Reading a nanobody interface on a DUF35 protein

The surface our nanobody covers is a largely hydrophobic patch of strands, loops and short helices on a bacterial DUF35 domain-containing protein. Every effect on binding described here, like every structure, is computed rather than measured.

Target sequence: MPTNRLLPTPDADSKPFWDGCREHKLLFQKCASCGHVRWPAGVICPQCHGRDAQWIEARGQGVVYSYAIYHQAFHPAFKDNLPYVVAVVELAEGPMLLGNIVDCPQHDLRCDMAVQAAWDDVTAQCSLPKFRPLGP

Starting nanobody: QVQLVESGGGLVQAGGSLRLSCAASGSTSLYVGEGWYRQAPGKQRELVAAIILGYLKSYADSVKGRFTLSRDNAKNTVYLQMNSLKPEDTAVYYCNVLLGENYWGQGTQVTVSS

Predicted structure:
């Protein structure tokens, strides 16, 4: 089925991340020299400038560092999903991602709340990471 | 809060290429949206290309396959590579960033001669 959904455009550096998302895994680069875990993917570690990294599977858990609730569409593709919650999520392994918070009433949103990965299978070949409250 | 510096516009013959740059400064590079709009004379400003939520890419139908949006994370800079330019691509191109509110560059003129 066609969709109005925006899709990522993987490149050579980010392809393993998106391949992981299809399997509902969050994969990040970990610098072989200094251990810094990063997103987005890149050739050079931003902390130590090392060029060797390995891909690791994150646990899928983190906290809301900050968030905003958008009542007007910031792109036409989101017009039917308002209000739309965008959060900066700090994962336990260190990386920060922008993500949609789902399955959370607005009055329950707060900074530092625990969240876990939630998968949006947009197509058979493309899944997007989102986040939902980490259950008790 | 975000300052945007655009460059790379100019005059080019149809079929030619240009690369626009937009360097952003501020306390963060985690933008809800970032990219390029354009406004031709007598027309409304329209979205050309954007990166949404850091990884979703959107292109206007009129530029798909010809324009490529990319990002250099170390320089906090977005680029718009414009290939196979047509006279109808003539416009002022504006860099845009959404972080709570919209921030706009001053605009750079792109003129494509037939």
């Amino acid at each position: 089925m066609p969709t109005n959904r925006l899709l990522p455009t993987p490149d050579a550096d980010s392809k393993p991340f998106w391949d992981g998302c299809r399997e509902h895994k969050l994969l990040f680069q970990k610098c072989a020299s200094c251990g810094h875990v990063r997103w987005p993917a890149g050739v050079i570690c931003p902390q130590c400038h090392g060029r060797d990294a390995q891909w690791i599977e994150a646990r899928g858990q983190g906290v809301v560092y900050s968030y905003a609730i958008y009542h007007q569409a910031f792109h036409p593709a989101f017009k039917d999903n308002l209000p739309y919650v965008v959060a900066v999520v700090e994962l336990a392994e260190g990386p920060m991602l922008l993500g949609n918070i789902v399955d959370c009433p607005q009055h329950d949103l707060r900074c530092d709340m625990a969240v876990q990965a939630a998968w949006d299978d947009v197509t058979a070949q493309c899944s997007l990471p989102k986040f939902r409250p980490l259950g008790p | 809060q975000v300052q945007l510096v655009e460059s790379g516009g100019g005059l080019v013959q149809a079929g030619g290429s240009l690369r626009l740059s937009c360097a952003a400064s501020g306390s963060t590079s985690l933008y809800v949206g970032e990219g390029w709009y354009r406004q031709a004379p007598g027309k409304q400003r329209e979205l050309v290309a954007a990166i949404i939520l850091g990884y979703l890419k959107s292109y206007a139908d009129s530029v798909k396959g010809r324009f490529t949006l990319s990002r250099d994370n170390a320089k906090n800079t977005v680029y718009l590579q414009m290939n196979s330019l047509k006279p109808e691509d003539t416009a002022v191109y504006y860099c845009n960033v959404l972080l709570g509110e919209n921030y706009w560059g001053q605009g750079t003129q792109v003129t494509v001669s037939s």

Numbering runs sequentially along each chain, not by an antibody scheme. Substituted residues belong to the binder, and the residues they touch belong to the target. Each mutant is compared with the parent sequence, the best design so far.

Problem. In CDR1, Val32 rests on Tyr70, Phe74 and Val86. In CDR2, Ile52 meets Leu6, Phe74, His75 and Phe78, while Lys57 grazes Leu6, Leu7 and Thr9. Does V32T+I52M+K57Q make the binder stick better?

Solution. Yes, predicted binding improves, and this becomes the parent sequence. Thr32 hydrogen-bonds to Tyr70 while still touching Val86, Met52 keeps the old partners, and Gln57 forms a backbone-to-backbone hydrogen bond with Leu7. The binder's Tyr37 and Tyr55 also gain bonds to the target backbone. Added hydrogen bonding may explain the gain, but no single substitution can take the credit.

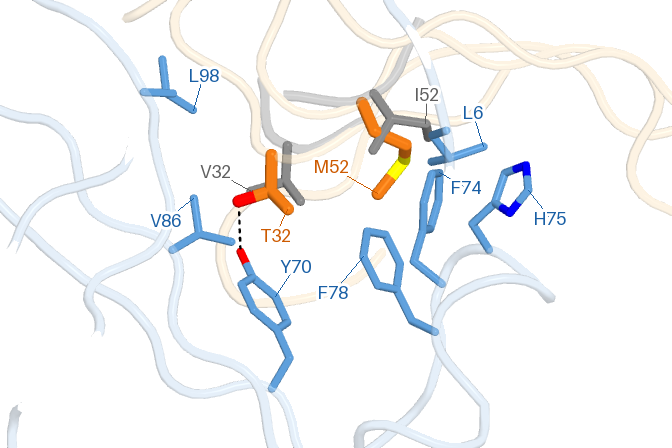
I52M and V32T near target Tyr70, Phe74, His75 and Val86, with old side chains gray, new ones orange and target residues blue. In every panel, a dashed line is a polar contact in that particular model; the text goes by what most predictions agree on, which may be fewer bonds.

Problem. Leu53 in CDR2 touches Val86. In CDR3, Leu98 lies against Tyr70 and Phe74, and Leu99 skims Tyr70. Would L53Y+L98W+L99D make the binder better?

Solution. Probably not; it looks worse in the model. Tyr53 hydrogen-bonds to Asn100 and Trp98 to Tyr84, but the binder's Leu30, Tyr37 and Leu47 each lose a contact. The larger rings may unsettle the fit, though Asp99 could also be responsible.

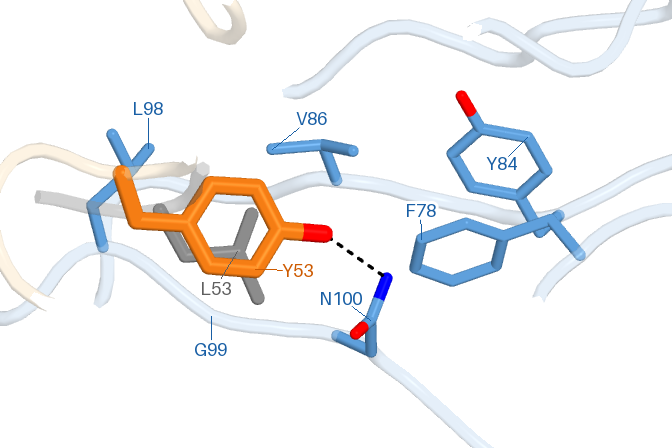
L53Y beside target Val86, Leu98, Gly99 and Asn100.

Problem. Tyr31 in CDR1 only brushes target Leu98. With Y31L, does the binder become less sticky?

Solution. Yes, it is predicted to be less sticky. Leu31 is just as peripheral, but the binder's Leu30 moves from Val88 and Met96 toward Tyr67, Ala68 and Ala87. Perhaps the tyrosine helps position the loop.

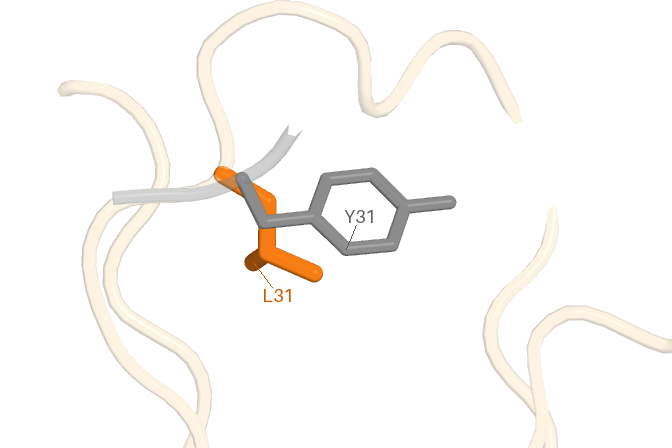
Y31L, with no target residue close enough to draw.

Problem. Met52 sits among Leu6, Phe74, His75 and Phe78, Leu53 meets Val86, and Gln57 bonds to the Leu7 backbone. Is M52V+L53S+Q57M better, worse or equivalent?

Solution. It is a far worse binder by prediction, with no reliable placement on the target. Shortening two neighboring hydrophobic side chains could leave a gap, although the three substitutions cannot be separated.

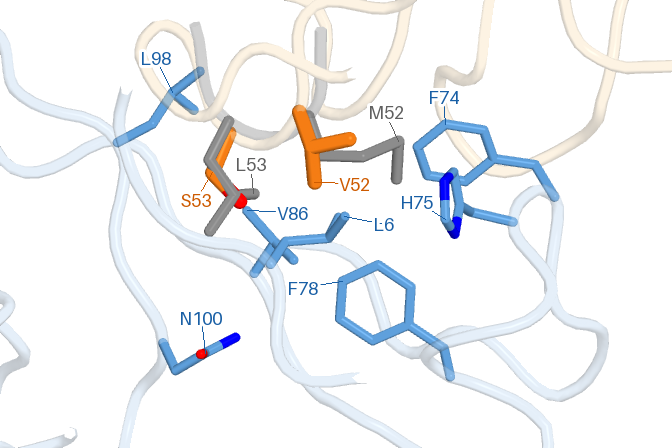
M52V and L53S near target Leu6, Phe74, Phe78 and Val86.

Problem. Return to Tyr31 and its faint contact with target Leu98. Does Y31T help the binder hold on?

Solution. No, computed binding gets worse. Thr31 remains marginal, and the binder's Leu53 picks up target Leu98. These contacts do not explain the decline.

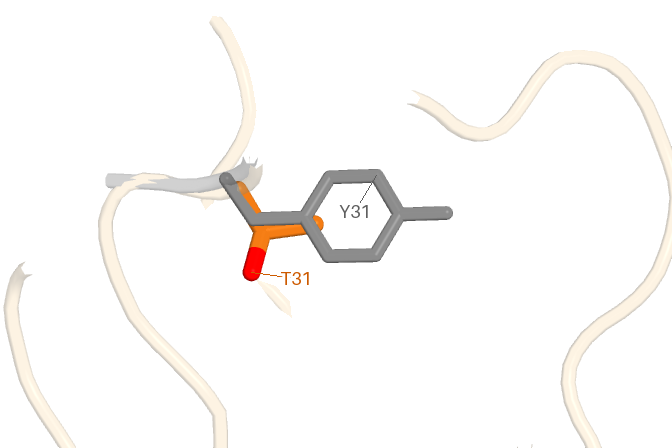
Y31T, with no target residue within drawing range.

Problem. Leu30 in CDR1 nestles against target Val88, Met96 and Leu98. Would L30T be an improvement?

Solution. Probably not; the prediction is worse. Thr30 reaches only target Leu98. A short, polar side chain seems unable to cover this greasy stretch of strand.

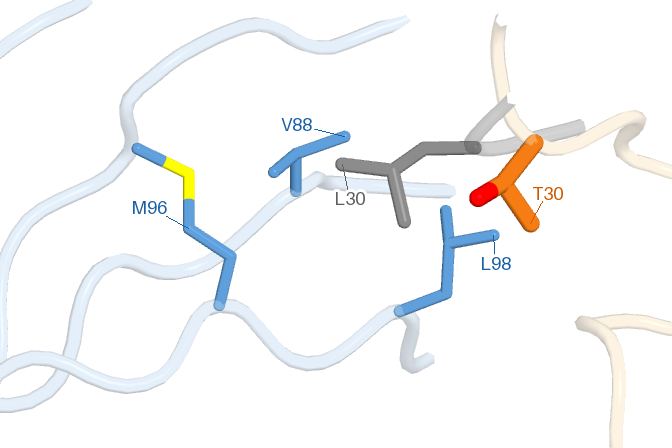
L30T beside target Val88, Met96 and Leu98.

Problem. Tyr55 in CDR2 touches Trp18 and hydrogen-bonds to the backbone of target Leu98. Leu56 meets Leu6, Leu7, Pro8 and Leu128, and binder Leu98 meets Tyr70 and Phe74. Does Y55R+L56M+L98D loosen the grip?

Solution. Yes, the expected grip is much weaker, and no trustworthy complex emerges. Placing charges against nonpolar surfaces is a plausible cause, since burying them means stripping away water.

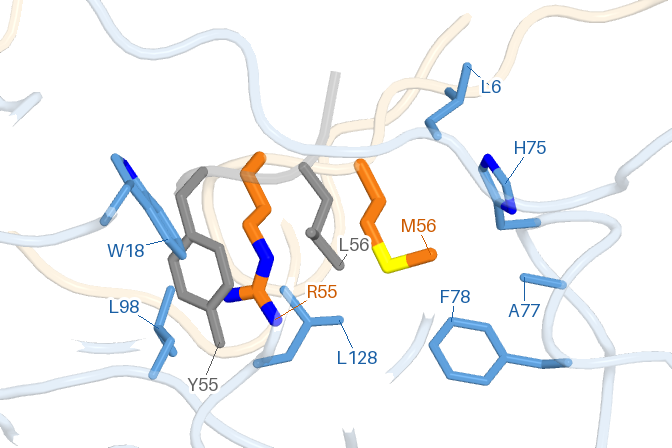
Y55R and L56M near target Leu6, Trp18, Leu98 and Leu128.

Problem. Thr32 hydrogen-bonds to Tyr70 and touches Val86, while Tyr31 and Leu99 lie at the fringes of target Leu98 and Tyr70, respectively. How does Y31K+T32G+L99S compare: better, worse or equivalent?

Solution. Far worse, according to the model, which cannot settle on a binding position. Glycine has neither threonine's hydroxyl nor its methyl, but replacing Tyr31 has already proved costly by itself.

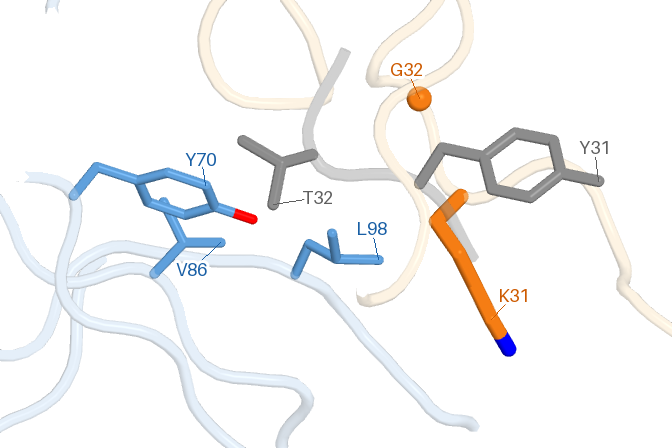
T32G and Y31K overlaid on the parent's pose, near target Tyr70, Val86 and Leu98.

Problem. Consider Leu53 again, resting on Val86. Does L53H make the binder stick better?

Solution. Yes, modelled binding improves, and this becomes the parent sequence. His53 keeps Val86, adds target Leu98 and Gly99, and hydrogen-bonds to Tyr84. The binder's Leu98 also reaches Phe78. A compact ring with polar nitrogens seems to suit a nonpolar site bordered by a hydroxyl. The earlier tyrosine and serine came with other substitutions, so they make uncertain comparisons.

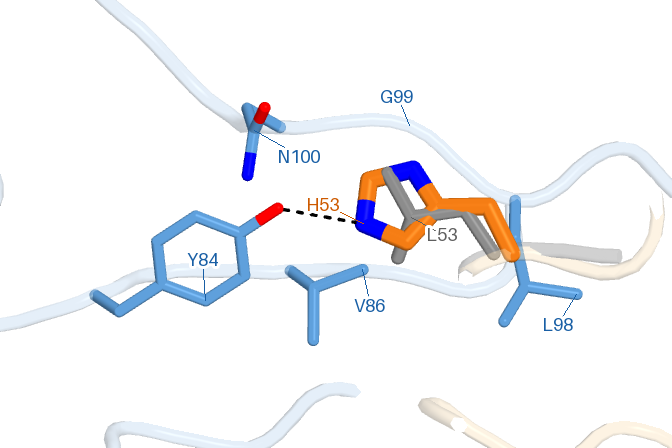
L53H among target Tyr84, Val86, Leu98 and Gly99.

Problem. Leu30 covers target Val88, Met96 and Leu98. Tyr55 now touches Trp18, Trp39 and Leu97 while keeping its backbone bond, and binder Leu98 meets Tyr70, Phe74 and Phe78. Would L30I+Y55N+L98Y make a better binder?

Solution. Probably not; it looks far worse, with no dependable predicted arrangement. Asparagine lacks the reach of Tyr55, and tyrosine may crowd position 98, but either explanation is tentative.

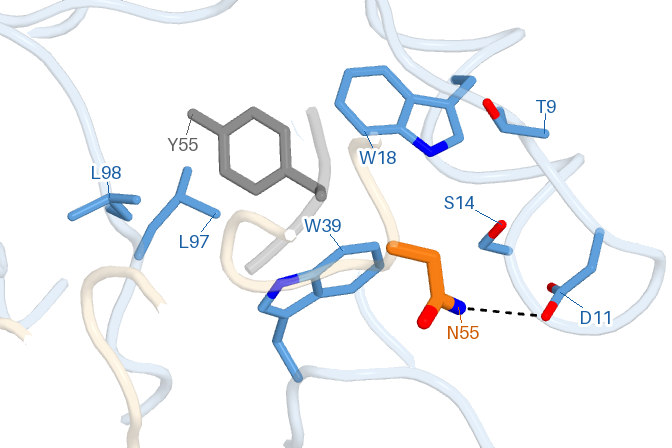
Y55N near target Trp18, Trp39, Leu97 and Leu98.

Problem. Thr32 hydrogen-bonds to Tyr70, as does the backbone of Gly100 in CDR3, while Ser58 in CDR2 bonds to His75. Is T32S+S58Q+G100A less sticky?

Solution. Yes, much less sticky by prediction, and its docking is uncertain. Serine lacks threonine's methyl, glutamine may overshoot His75, and alanine restricts the backbone. Any of these could matter.

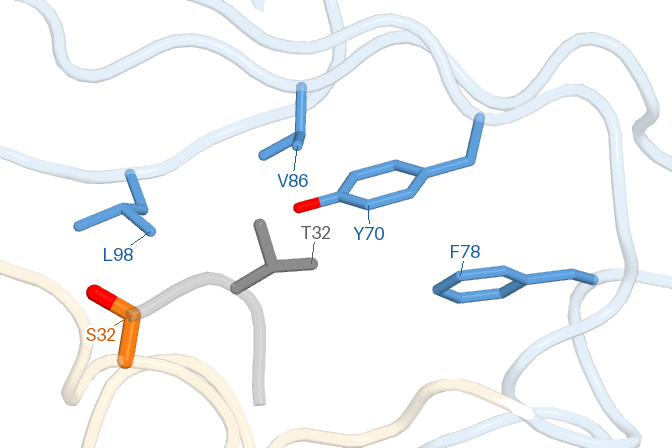
T32S overlaid on the parent's pose, near target Tyr70 and Val86.

Problem. Leu30 lies on target Val88, Met96 and Leu98, Leu56 on Leu6, Leu7, Pro8 and Leu128, and Leu99 just reaches Tyr70. Evaluate L30P+L56I+L99D: better, worse or equivalent?

Solution. A far worse binder is predicted, without a credible bound structure. Proline may distort CDR1, and isoleucine's earlier branching may fit poorly at 56, though neither is tested alone.

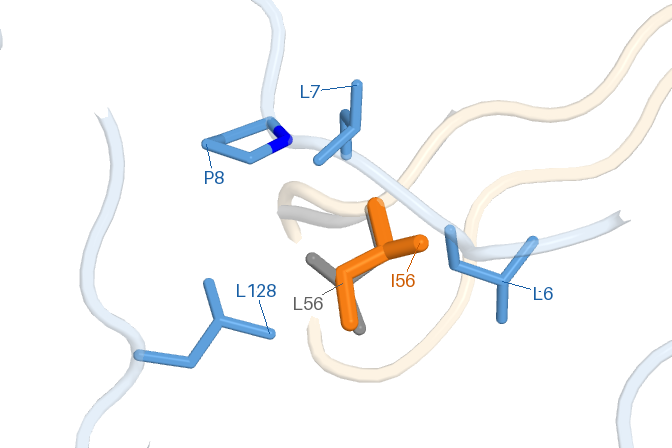
L56I overlaid on the parent's pose, beside target Leu6, Leu7, Pro8 and Leu128.

Problem. Binder Leu98 sits among the rings of Tyr70, Phe74 and Phe78. Does L98F strengthen binding?

Solution. No, predicted binding is far worse, and the model cannot place the binder with assurance. Phenylalanine is hydrophobic too, so size or shape is the likely problem. That agrees with the poorer mutants carrying tryptophan or tyrosine here.

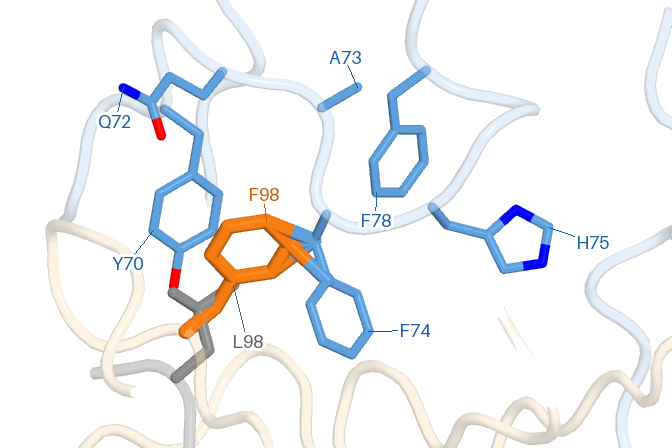
L98F near target Tyr70, Phe74 and Phe78.

Problem. Met52 now touches Leu6, His75 and Phe78. Would M52D improve the binder?

Solution. Probably not; it looks far worse, and no convincing complex is computed. A short, charged aspartate presumably cannot fill a mostly nonpolar site that accepts isoleucine or methionine.

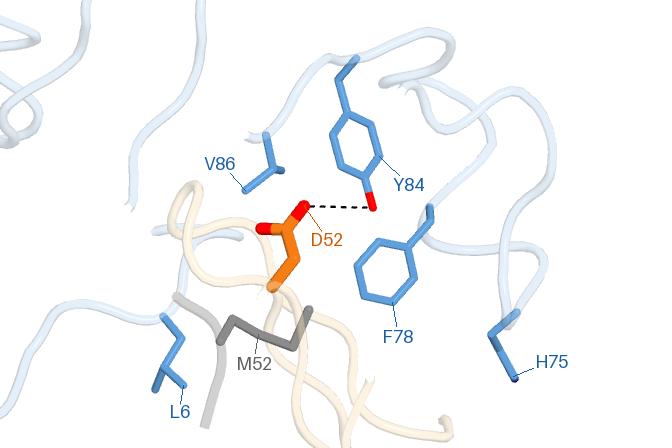
M52D near target Leu6, His75 and Phe78.

Problem. Tyr55 contacts Trp18, Trp39 and Leu97 and bonds to the backbone of target Leu98. With Y55M, does the binder become less sticky?

Solution. Yes, it is expected to be far less sticky. Met55 retains the nonpolar contacts but loses the hydrogen bond, while the binder's Leu30 leaves Met96 and His53 leaves Gly99. Tyrosine's ring and hydroxyl together probably anchor the loop.

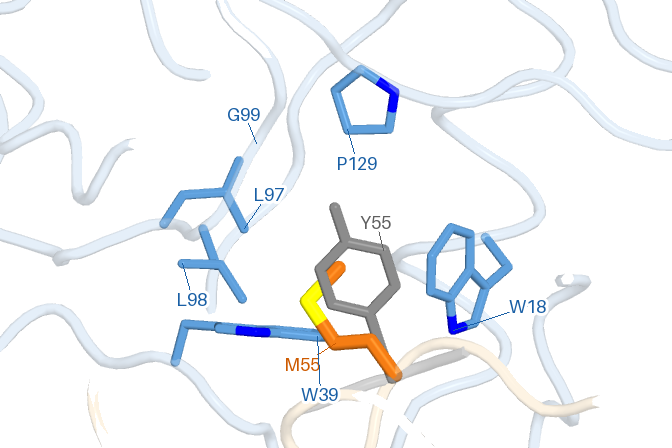
Y55M beside target Trp18, Trp39, Leu97 and Leu98.

The best design overall carries V32T+I52M+L53H+K57Q. It is predicted to bind far better than the starting nanobody, and its interface is modelled with confidence.

Final nanobody: QVQLVESGGGLVQAGGSLRLSCAASGSTSLYTGEGWYRQAPGKQRELVAAIMHGYLQSYADSVKGRFTLSRDNAKNTVYLQMNSLKPEDTAVYYCNVLLGENYWGQGTQVTVSS

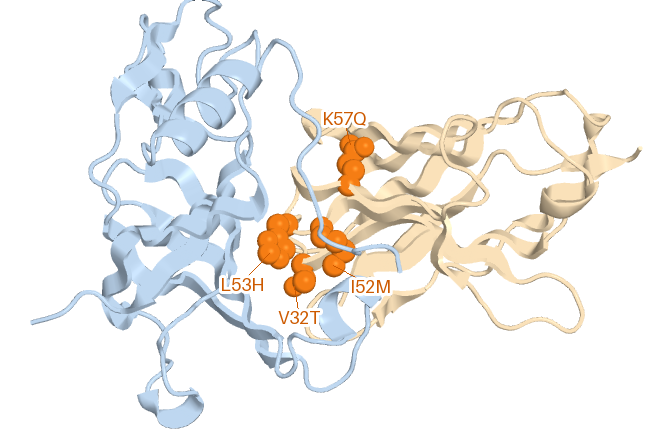
The whole final complex, with the target pale blue, the binder pale orange and side chains that differ from the start as orange spheres.

What does this target want? The predictions favor closely fitted hydrophobic side chains on the binder: leucine at 30 against Val88 and Met96, methionine at 52 against Leu6 and Phe78, leucine at 56 against the target's N-terminal loop, and leucine at 98 among the aromatic rings. They also favor residues that both pack and hydrogen-bond: Thr32 with target Tyr70, His53 with Tyr84, and Tyr55 with the Leu98 backbone. Binder Gln57, Ser58 and Gly100 add further hydrogen bonds, though support for these, and for positions 32 and 56, comes only from combined substitutions.

The predictions argue against a charge at 52, a short polar residue at 30, an aromatic ring at 98, and replacing Tyr55 with a merely hydrophobic side chain. They also favor keeping Tyr31, however little of the target it touches.